The target is the Thoeris anti-defense 2-like domain-containing protein.

Target sequence: MYFRKKQVVIEAVKFEDTPESITAISNLNIDSVVAVDYSGRQPFKIRIRTLEGEMTARLGDYIIKGIHGELYPCKPDIFAETYEECNEPNVMNFGKAIEQLKQGNKVARKGWNGKGMWLVLMPRLYLEAGKANARTIKHIGKNTPLDCQPYIVMWTAEQKWQPGWLASQADMLAEDWQVVGD

Starting minibinder sequence: GREERIREIMRETARDLRYALKKHGILGDREAARKVFIPMMYLVLRGNGIKVDEEIKRRVERALEEARQ

Predicted starting complex, target first:
Amino acid sequence: MYFRKKQVVIEAVKFEDTPESITAISNLNIDSVVAVDYSGRQPFKIRIRTLEGEMTARLGDYIIKGIHGELYPCKPDIFAETYEECNEPNVMNFGKAIEQLKQGNKVARKGWNGKGMWLVLMPRLYLEAGKANARTIKHIGKNTPLDCQPYIVMWTAEQKWQPGWLASQADMLAEDWQVVGD
Amino acid sequence: GREERIREIMRETARDLRYALKKHGILGDREAARKVFIPMMYLVLRGNGIKVDEEIKRRVERALEEARQ
Repeated sequence: MYFRKKQVVIEAVKFEDTPESITAISNLNIDSVVAVDYSGRQPFKIRIRTLEGEMTARLGDYIIKGIHGELYPCKPDIFAETYEECNEPNVMNFGKAIEQLKQGNKVARKGWNGKGMWLVLMPRLYLEAGKANARTIKHIGKNTPLDCQPYIVMWTAEQKWQPGWLASQADMLAEDWQVVGD
Repeated sequence: GREERIREIMRETARDLRYALKKHGILGDREAARKVFIPMMYLVLRGNGIKVDEEIKRRVERALEEARQ
């Protein structure tokens, strides 16, 4: 059986030999640091209590604050392979917005100026033969089921349900997508 | 006991933090030294299960002043 790890945004501080880094580490404010070692021996070290035991952070490592508030060190090459900078944790690219739509969430561009416009994905609709409205039956026949494919709807600034929203290339390349609350 | 453990943690941490303050030339800058020393000392004390109450806070302030000379 295959599993996929859920994606999350984390906070991290690079452990460097600077006063600013020392202060930034303490500002993560998680009671997992059990010792510091700056006694003049190189390299400098910080010992961190984790769920898997005590680990050592060395200069150049990133100290990661996990989603449950746990701290753990991560080597810089592994960090570079695993994480990328996130300038606005509440925004996402179009691919992530599509994932949110598939989950039934509303999404919108930050730049749509907040006139209450959003998108939602309507799921497949299947109505047995003869169950559609009369106008539909006139065109597809009484013995044909109505099998509607999923479609994306825009809720417009005029509060209209506009089926069949079409993404522009600017929309597809945008990274300012957000989930919209109810 | 517990008090000996607290003294040991504070002494060792203050020694290491003093070294960092000296290396970065901020021992003589009281406010810069405080910004580095105090939060990290609190963090290490709490990481070792020590509650940072008003008595401990006063001891950390003294440790900073002793570390600065």

All structures and outcomes described here are computed predictions, not assay measurements.

The first variant changes the binder by Asp16Ser and Leu43Met. Asp16 hydrogen-bonds to the target's backbone but sits near its like-charged Asp37, while Leu43 touches target Ser26, Asn29 and Val33. The pair likely favors complex formation by a large margin and becomes the baseline, the design that further changes build on. Ser16 bonds to the backbone of target Val36 and Tyr38, and Met43 also reaches target Ile25 and Ile30. Both reduced repulsion and broader packing may contribute.

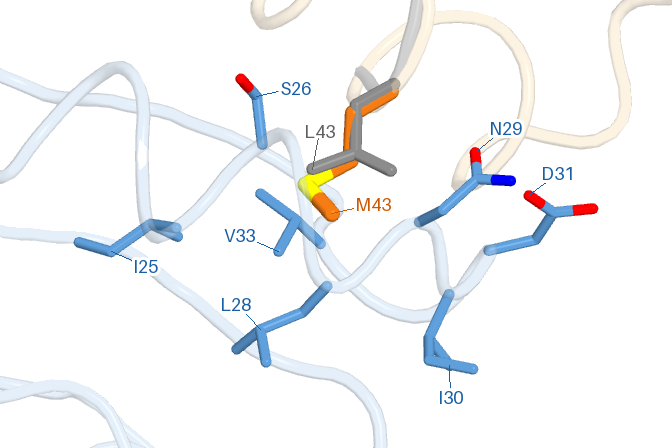
Leu43Met near target Ile25, Ser26 and Val33, with the old side chain gray, the new one orange and target residues blue. These views use one predicted model apiece and draw its polar contacts as dashes; the description keeps to bonds found in a majority of the models.

The next variant combines Lys23Arg, Val36Met and Gly47Tyr. Lys23 salt-bridges target Asp17, binder Val36 touches target Pro19 and Ile22, and the Gly47 backbone bonds to target Arg49. Relative to the baseline, the predicted association is much weaker. No reliable bound structure emerges, so crowding by the larger side chains is only a guess.

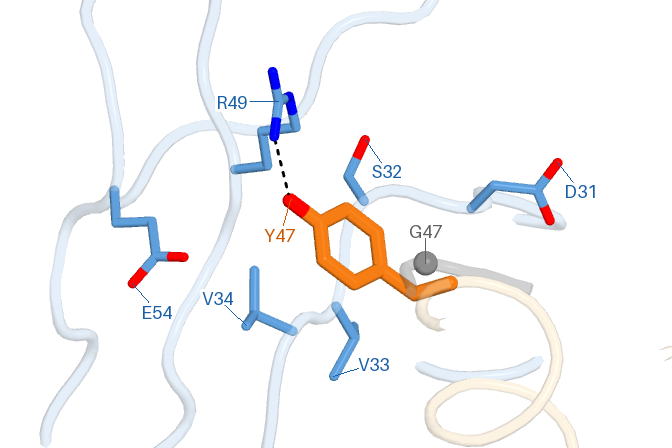
Gly47Tyr beside target Val33, Val34 and Arg49.

Ser16Lys, Ile26Val and Arg46Lys alter residues that touch target Val36 to Tyr38, Pro19 and Asp31, respectively. If tested, this variant should come out far behind the baseline. Lys16 retains only target Val36, Val26 loses steady contact, and Lys46 lacks arginine's salt bridge to target Asp31. Keeping a charge apparently need not preserve its pairing.

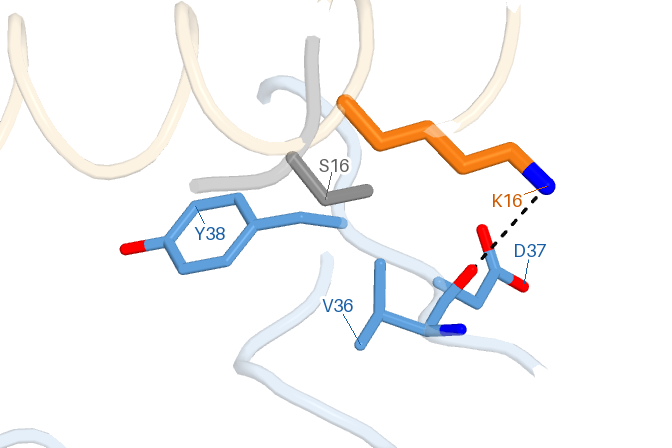
Ser16Lys with target Val36, Asp37 and Tyr38.

Ser16Ile, Leu17Ala and His24Lys come together. Ser16 bonds to the target's backbone, Leu17 grazes target Val36, and His24 engages target Asp17 and Pro19. This variant is predicted to bind far less tightly than the baseline. Lys24 gains a salt bridge to target Asp17, but binder Lys23 loses its own, so little seems to offset the hydrogen bonds lost at position 16.

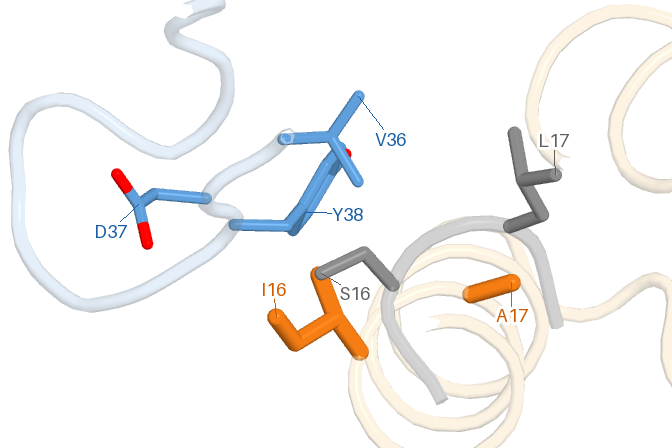
Ser16Ile and Leu17Ala facing target Val36, Asp37 and Tyr38.

Tyr19Leu replaces a ring lying across target Tyr38, Ser39 and Gly40, while Glu31Lys alters a residue with no lasting target contact. The pair likely disfavors complex formation. Leu19 reaches only target Tyr38 and Lys31 stays unengaged, suggesting that the ring's coverage matters.

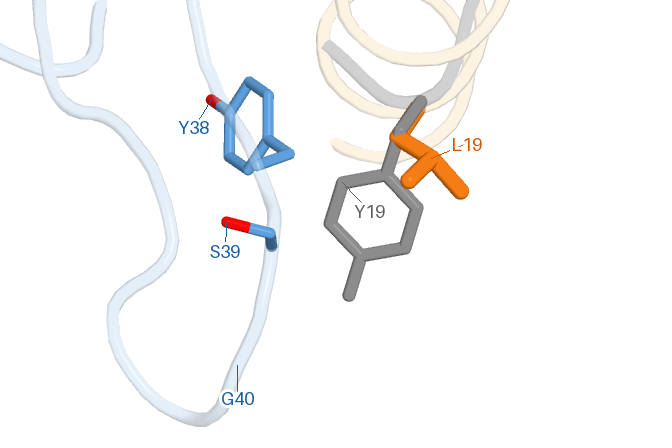
Tyr19Leu against target Tyr38, Ser39 and Gly40.

Ser16Pro, Tyr19Leu and His24Asn affect contacts with the target's Val36 to Gly40 stretch and its Asp17 and Pro19. The modelled association weakens greatly relative to the baseline. Pro16 makes no hydrogen bonds to the target, Leu19 misses target Gly40, and Asn24 bonds to only the backbone of target Asp17. Proline lacks a hydrogen-bond donor and may also strain the helix.

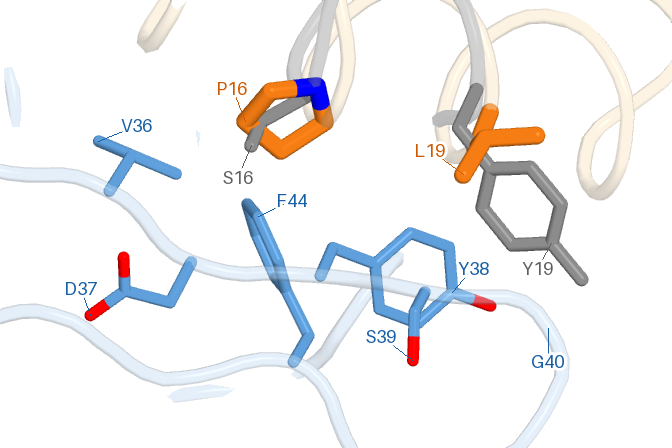
Ser16Pro and Tyr19Leu along target Val36 to Gly40.

His24Ile and Gly47Trp replace residues that hydrogen-bond to target Asp17 and Arg49, respectively. In a test, this variant should trail the baseline badly. Its placement on the target is uncertain, though isoleucine cannot reproduce histidine's side-chain bonds and tryptophan may not fit where glycine does.

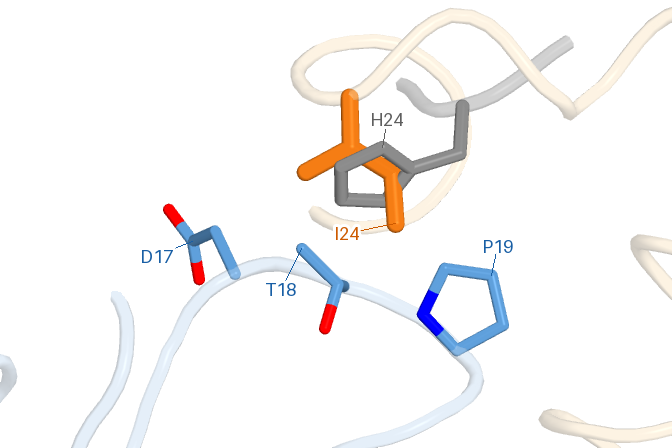
His24Ile near target Asp17, Thr18 and Pro19.

Another variant carries Ser16Val, Tyr19Gln and Ile26Tyr. Ser16 and Tyr19 both touch target Tyr38, and Ile26 rests on target Pro19. Binding is expected to be much looser than the baseline's. Tyr26 still meets target Pro19, but Val16 packs without hydrogen bonding and Gln19 touches only target Tyr38. New contacts with target Phe44 apparently fail to compensate.

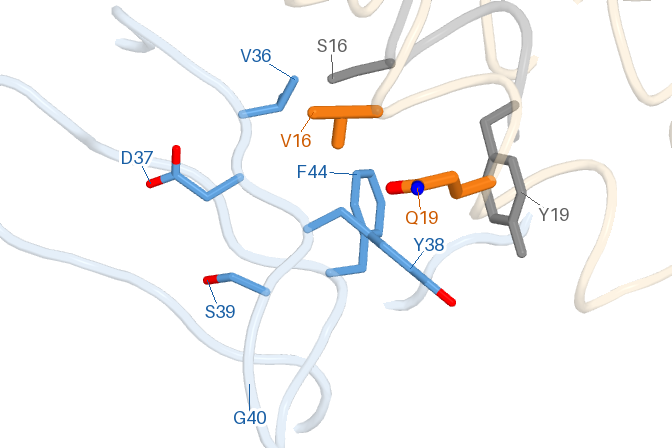
Ser16Val and Tyr19Gln with target Val36 to Gly40 and Phe44.

Lys35Arg, Pro39Ala and Val44Ile lie on the binder's second helix. Lys35 touches target Thr23, Pro39 brushes target Ser26, and Val44 skims the target strand around Val34. Together the changes likely disfavor complex formation strongly. Arg35 moves to target Pro19 and Ile44 presses on the strand, yet binder Ser16 loses its bond to target Tyr38. Closer packing here may unsettle the first helix.

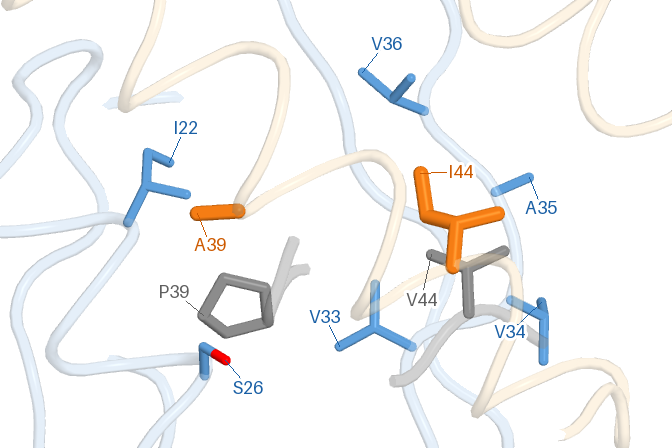
Val44Ile and Pro39Ala with target Ile22, Ser26 and Val33 to Val36.

Lys23Asn and Asn48Met replace the salt-bridge partner of target Asp17 and an amide bonded to the backbone of target Val34. Compared with the baseline, the computed association is far weaker. Asn23 still bonds to target Tyr38 and Met48 touches target Val34, but the bridge and the backbone bond vanish, plausibly explaining the drop.

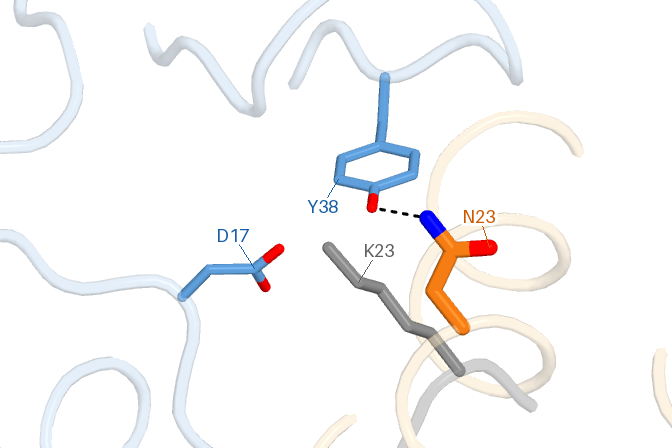
Lys23Asn with target Asp17 and Tyr38.

Tyr19Gly is paired with Ala63Leu. Tyr19 covers target Tyr38 to Gly40, whereas Ala63 has no steady partner on the target. If tested, the variant should fall behind the baseline. Gly19 scarcely reaches target Tyr38 and Leu63 adds no contact, so lost packing or a floppier helix could be responsible.

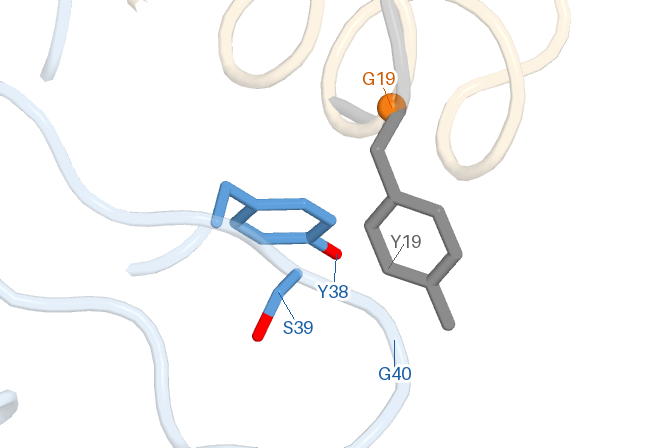
Tyr19Gly beside target Tyr38, Ser39 and Gly40.

Lys35Arg and Val44Ser alter the contact with target Thr23 and the light touch on target Val33 to Val36. This variant is predicted to hold the target far less tightly than the baseline. No dependable arrangement is found, so contacts offer no explanation, although serine may suit that nonpolar stretch poorly.

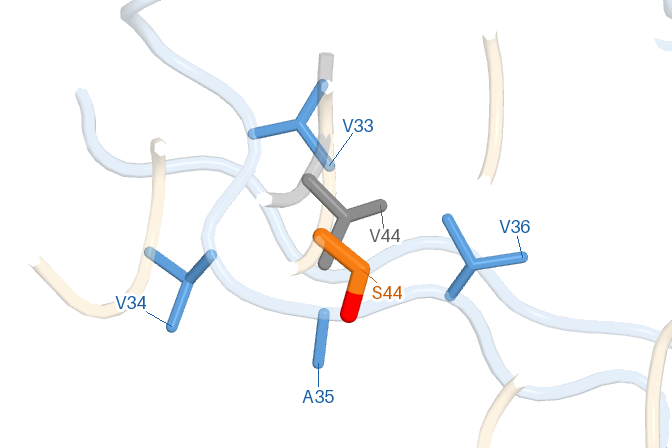
Val44Ser facing target Val33 to Val36.

Tyr19Pro, Val44Leu and Arg46Ile replace residues that cover target Tyr38, skim its Val34 strand and salt-bridge its Asp31, respectively. The combination likely disfavors complex formation. The binder sits differently, with Pro19 and Leu44 disengaged and Ile46 against target Ile22, Ile30 and Val36. This hydrophobic patch seems insufficient to replace the lost interactions.

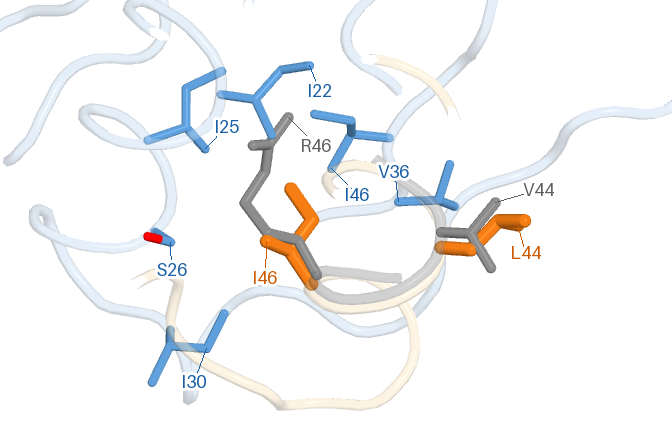
Arg46Ile and Val44Leu near target Ile22, Ile30 and Val36, with the old binder laid onto the new pose.

Tyr19Leu now accompanies Arg58Glu. Tyr19 spans target Tyr38 to Gly40, while Arg58 makes no stable target contact. The predicted association is greatly weakened relative to the baseline. Leu19 keeps target Tyr38 and Ser39, and Glu58 remains unengaged. The modest contact losses do not explain so large a drop.

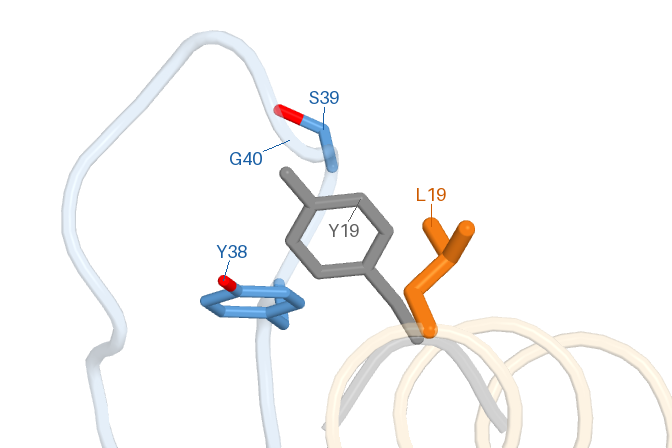
Tyr19Leu with target Tyr38, Ser39 and Gly40.

Tyr19Ala and Val44Lys change the ring on the target's Tyr38 loop and the valine beside its Val34 strand. If tested, they should land far behind the baseline. The bound geometry is unresolved, but removing the ring and placing a charge by nonpolar residues could both hurt.

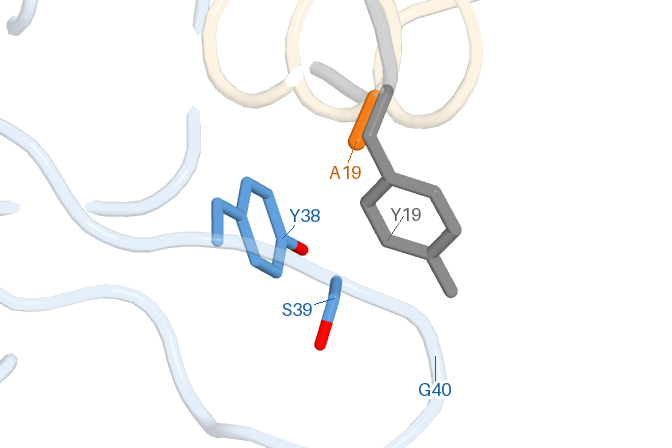
Tyr19Ala near target Tyr38 to Gly40, with the variant laid onto the earlier design's pose.

Ala20Leu, Ala32Lys and Tyr42Phe form the next variant. Ala20 touches target Tyr38, and the other two have no steady target contact. It is predicted to bind more tightly than the baseline, and all three changes are kept. Leu20 reaches target Ile22 and Phe44 as well as Tyr38, while Lys32 and Phe42 stay unengaged. Filling that hydrophobic space is a plausible reason, though no variant isolates it.

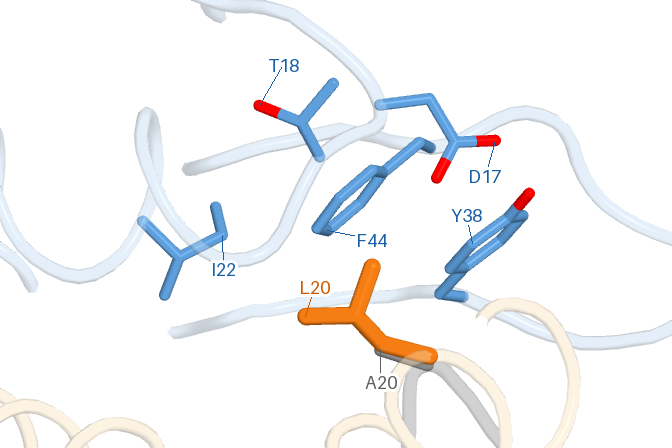
Ala20Leu among target Ile22, Tyr38 and Phe44.

The best design overall carries Asp16Ser, Ala20Leu, Ala32Lys, Tyr42Phe and Leu43Met. It is predicted to bind far better than the start, with a confidently modelled interface.

Final sequence: GREERIREIMRETARSLRYLLKKHGILGDREKARKVFIPMMFMVLRGNGIKVDEEIKRRVERALEEARQ

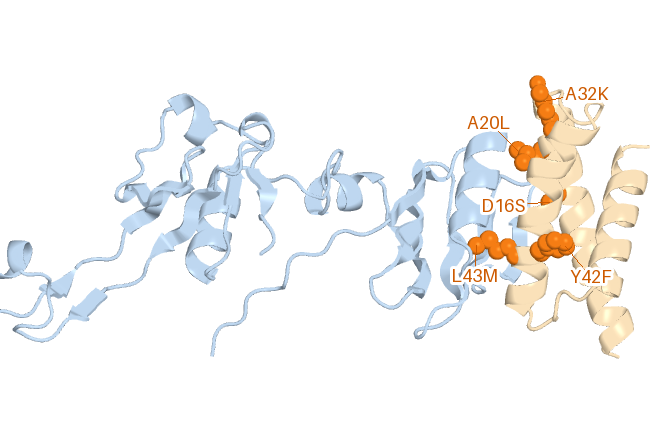
The final complex, with the target pale blue, the binder pale orange and side chains that differ from the start as orange spheres.

On the binder's first helix, the predictions favor a small, uncharged hydrogen-bonding residue at 16, tyrosine at 19 over the target's Tyr38 loop, and leucine at 20 toward target Ile22 and Phe44. Binder Lys23 and His24 supply polar partners for target Asp17. Hydrophobic binder residues Ile26, Val36, Met40 and Met43 cover the target helix from Pro19 to Ser26, while binder Arg46, Gly47 and Asn48 make polar contacts with target Asp31, Arg49 and Val34.

The predictions disfavor variants with charge or lost hydrogen bonding at binder position 16, bulk at 47, or replacements for Tyr19, Val44 or the polar contact residues. Because every variant combines changes, these preferences are inferences about the individual positions.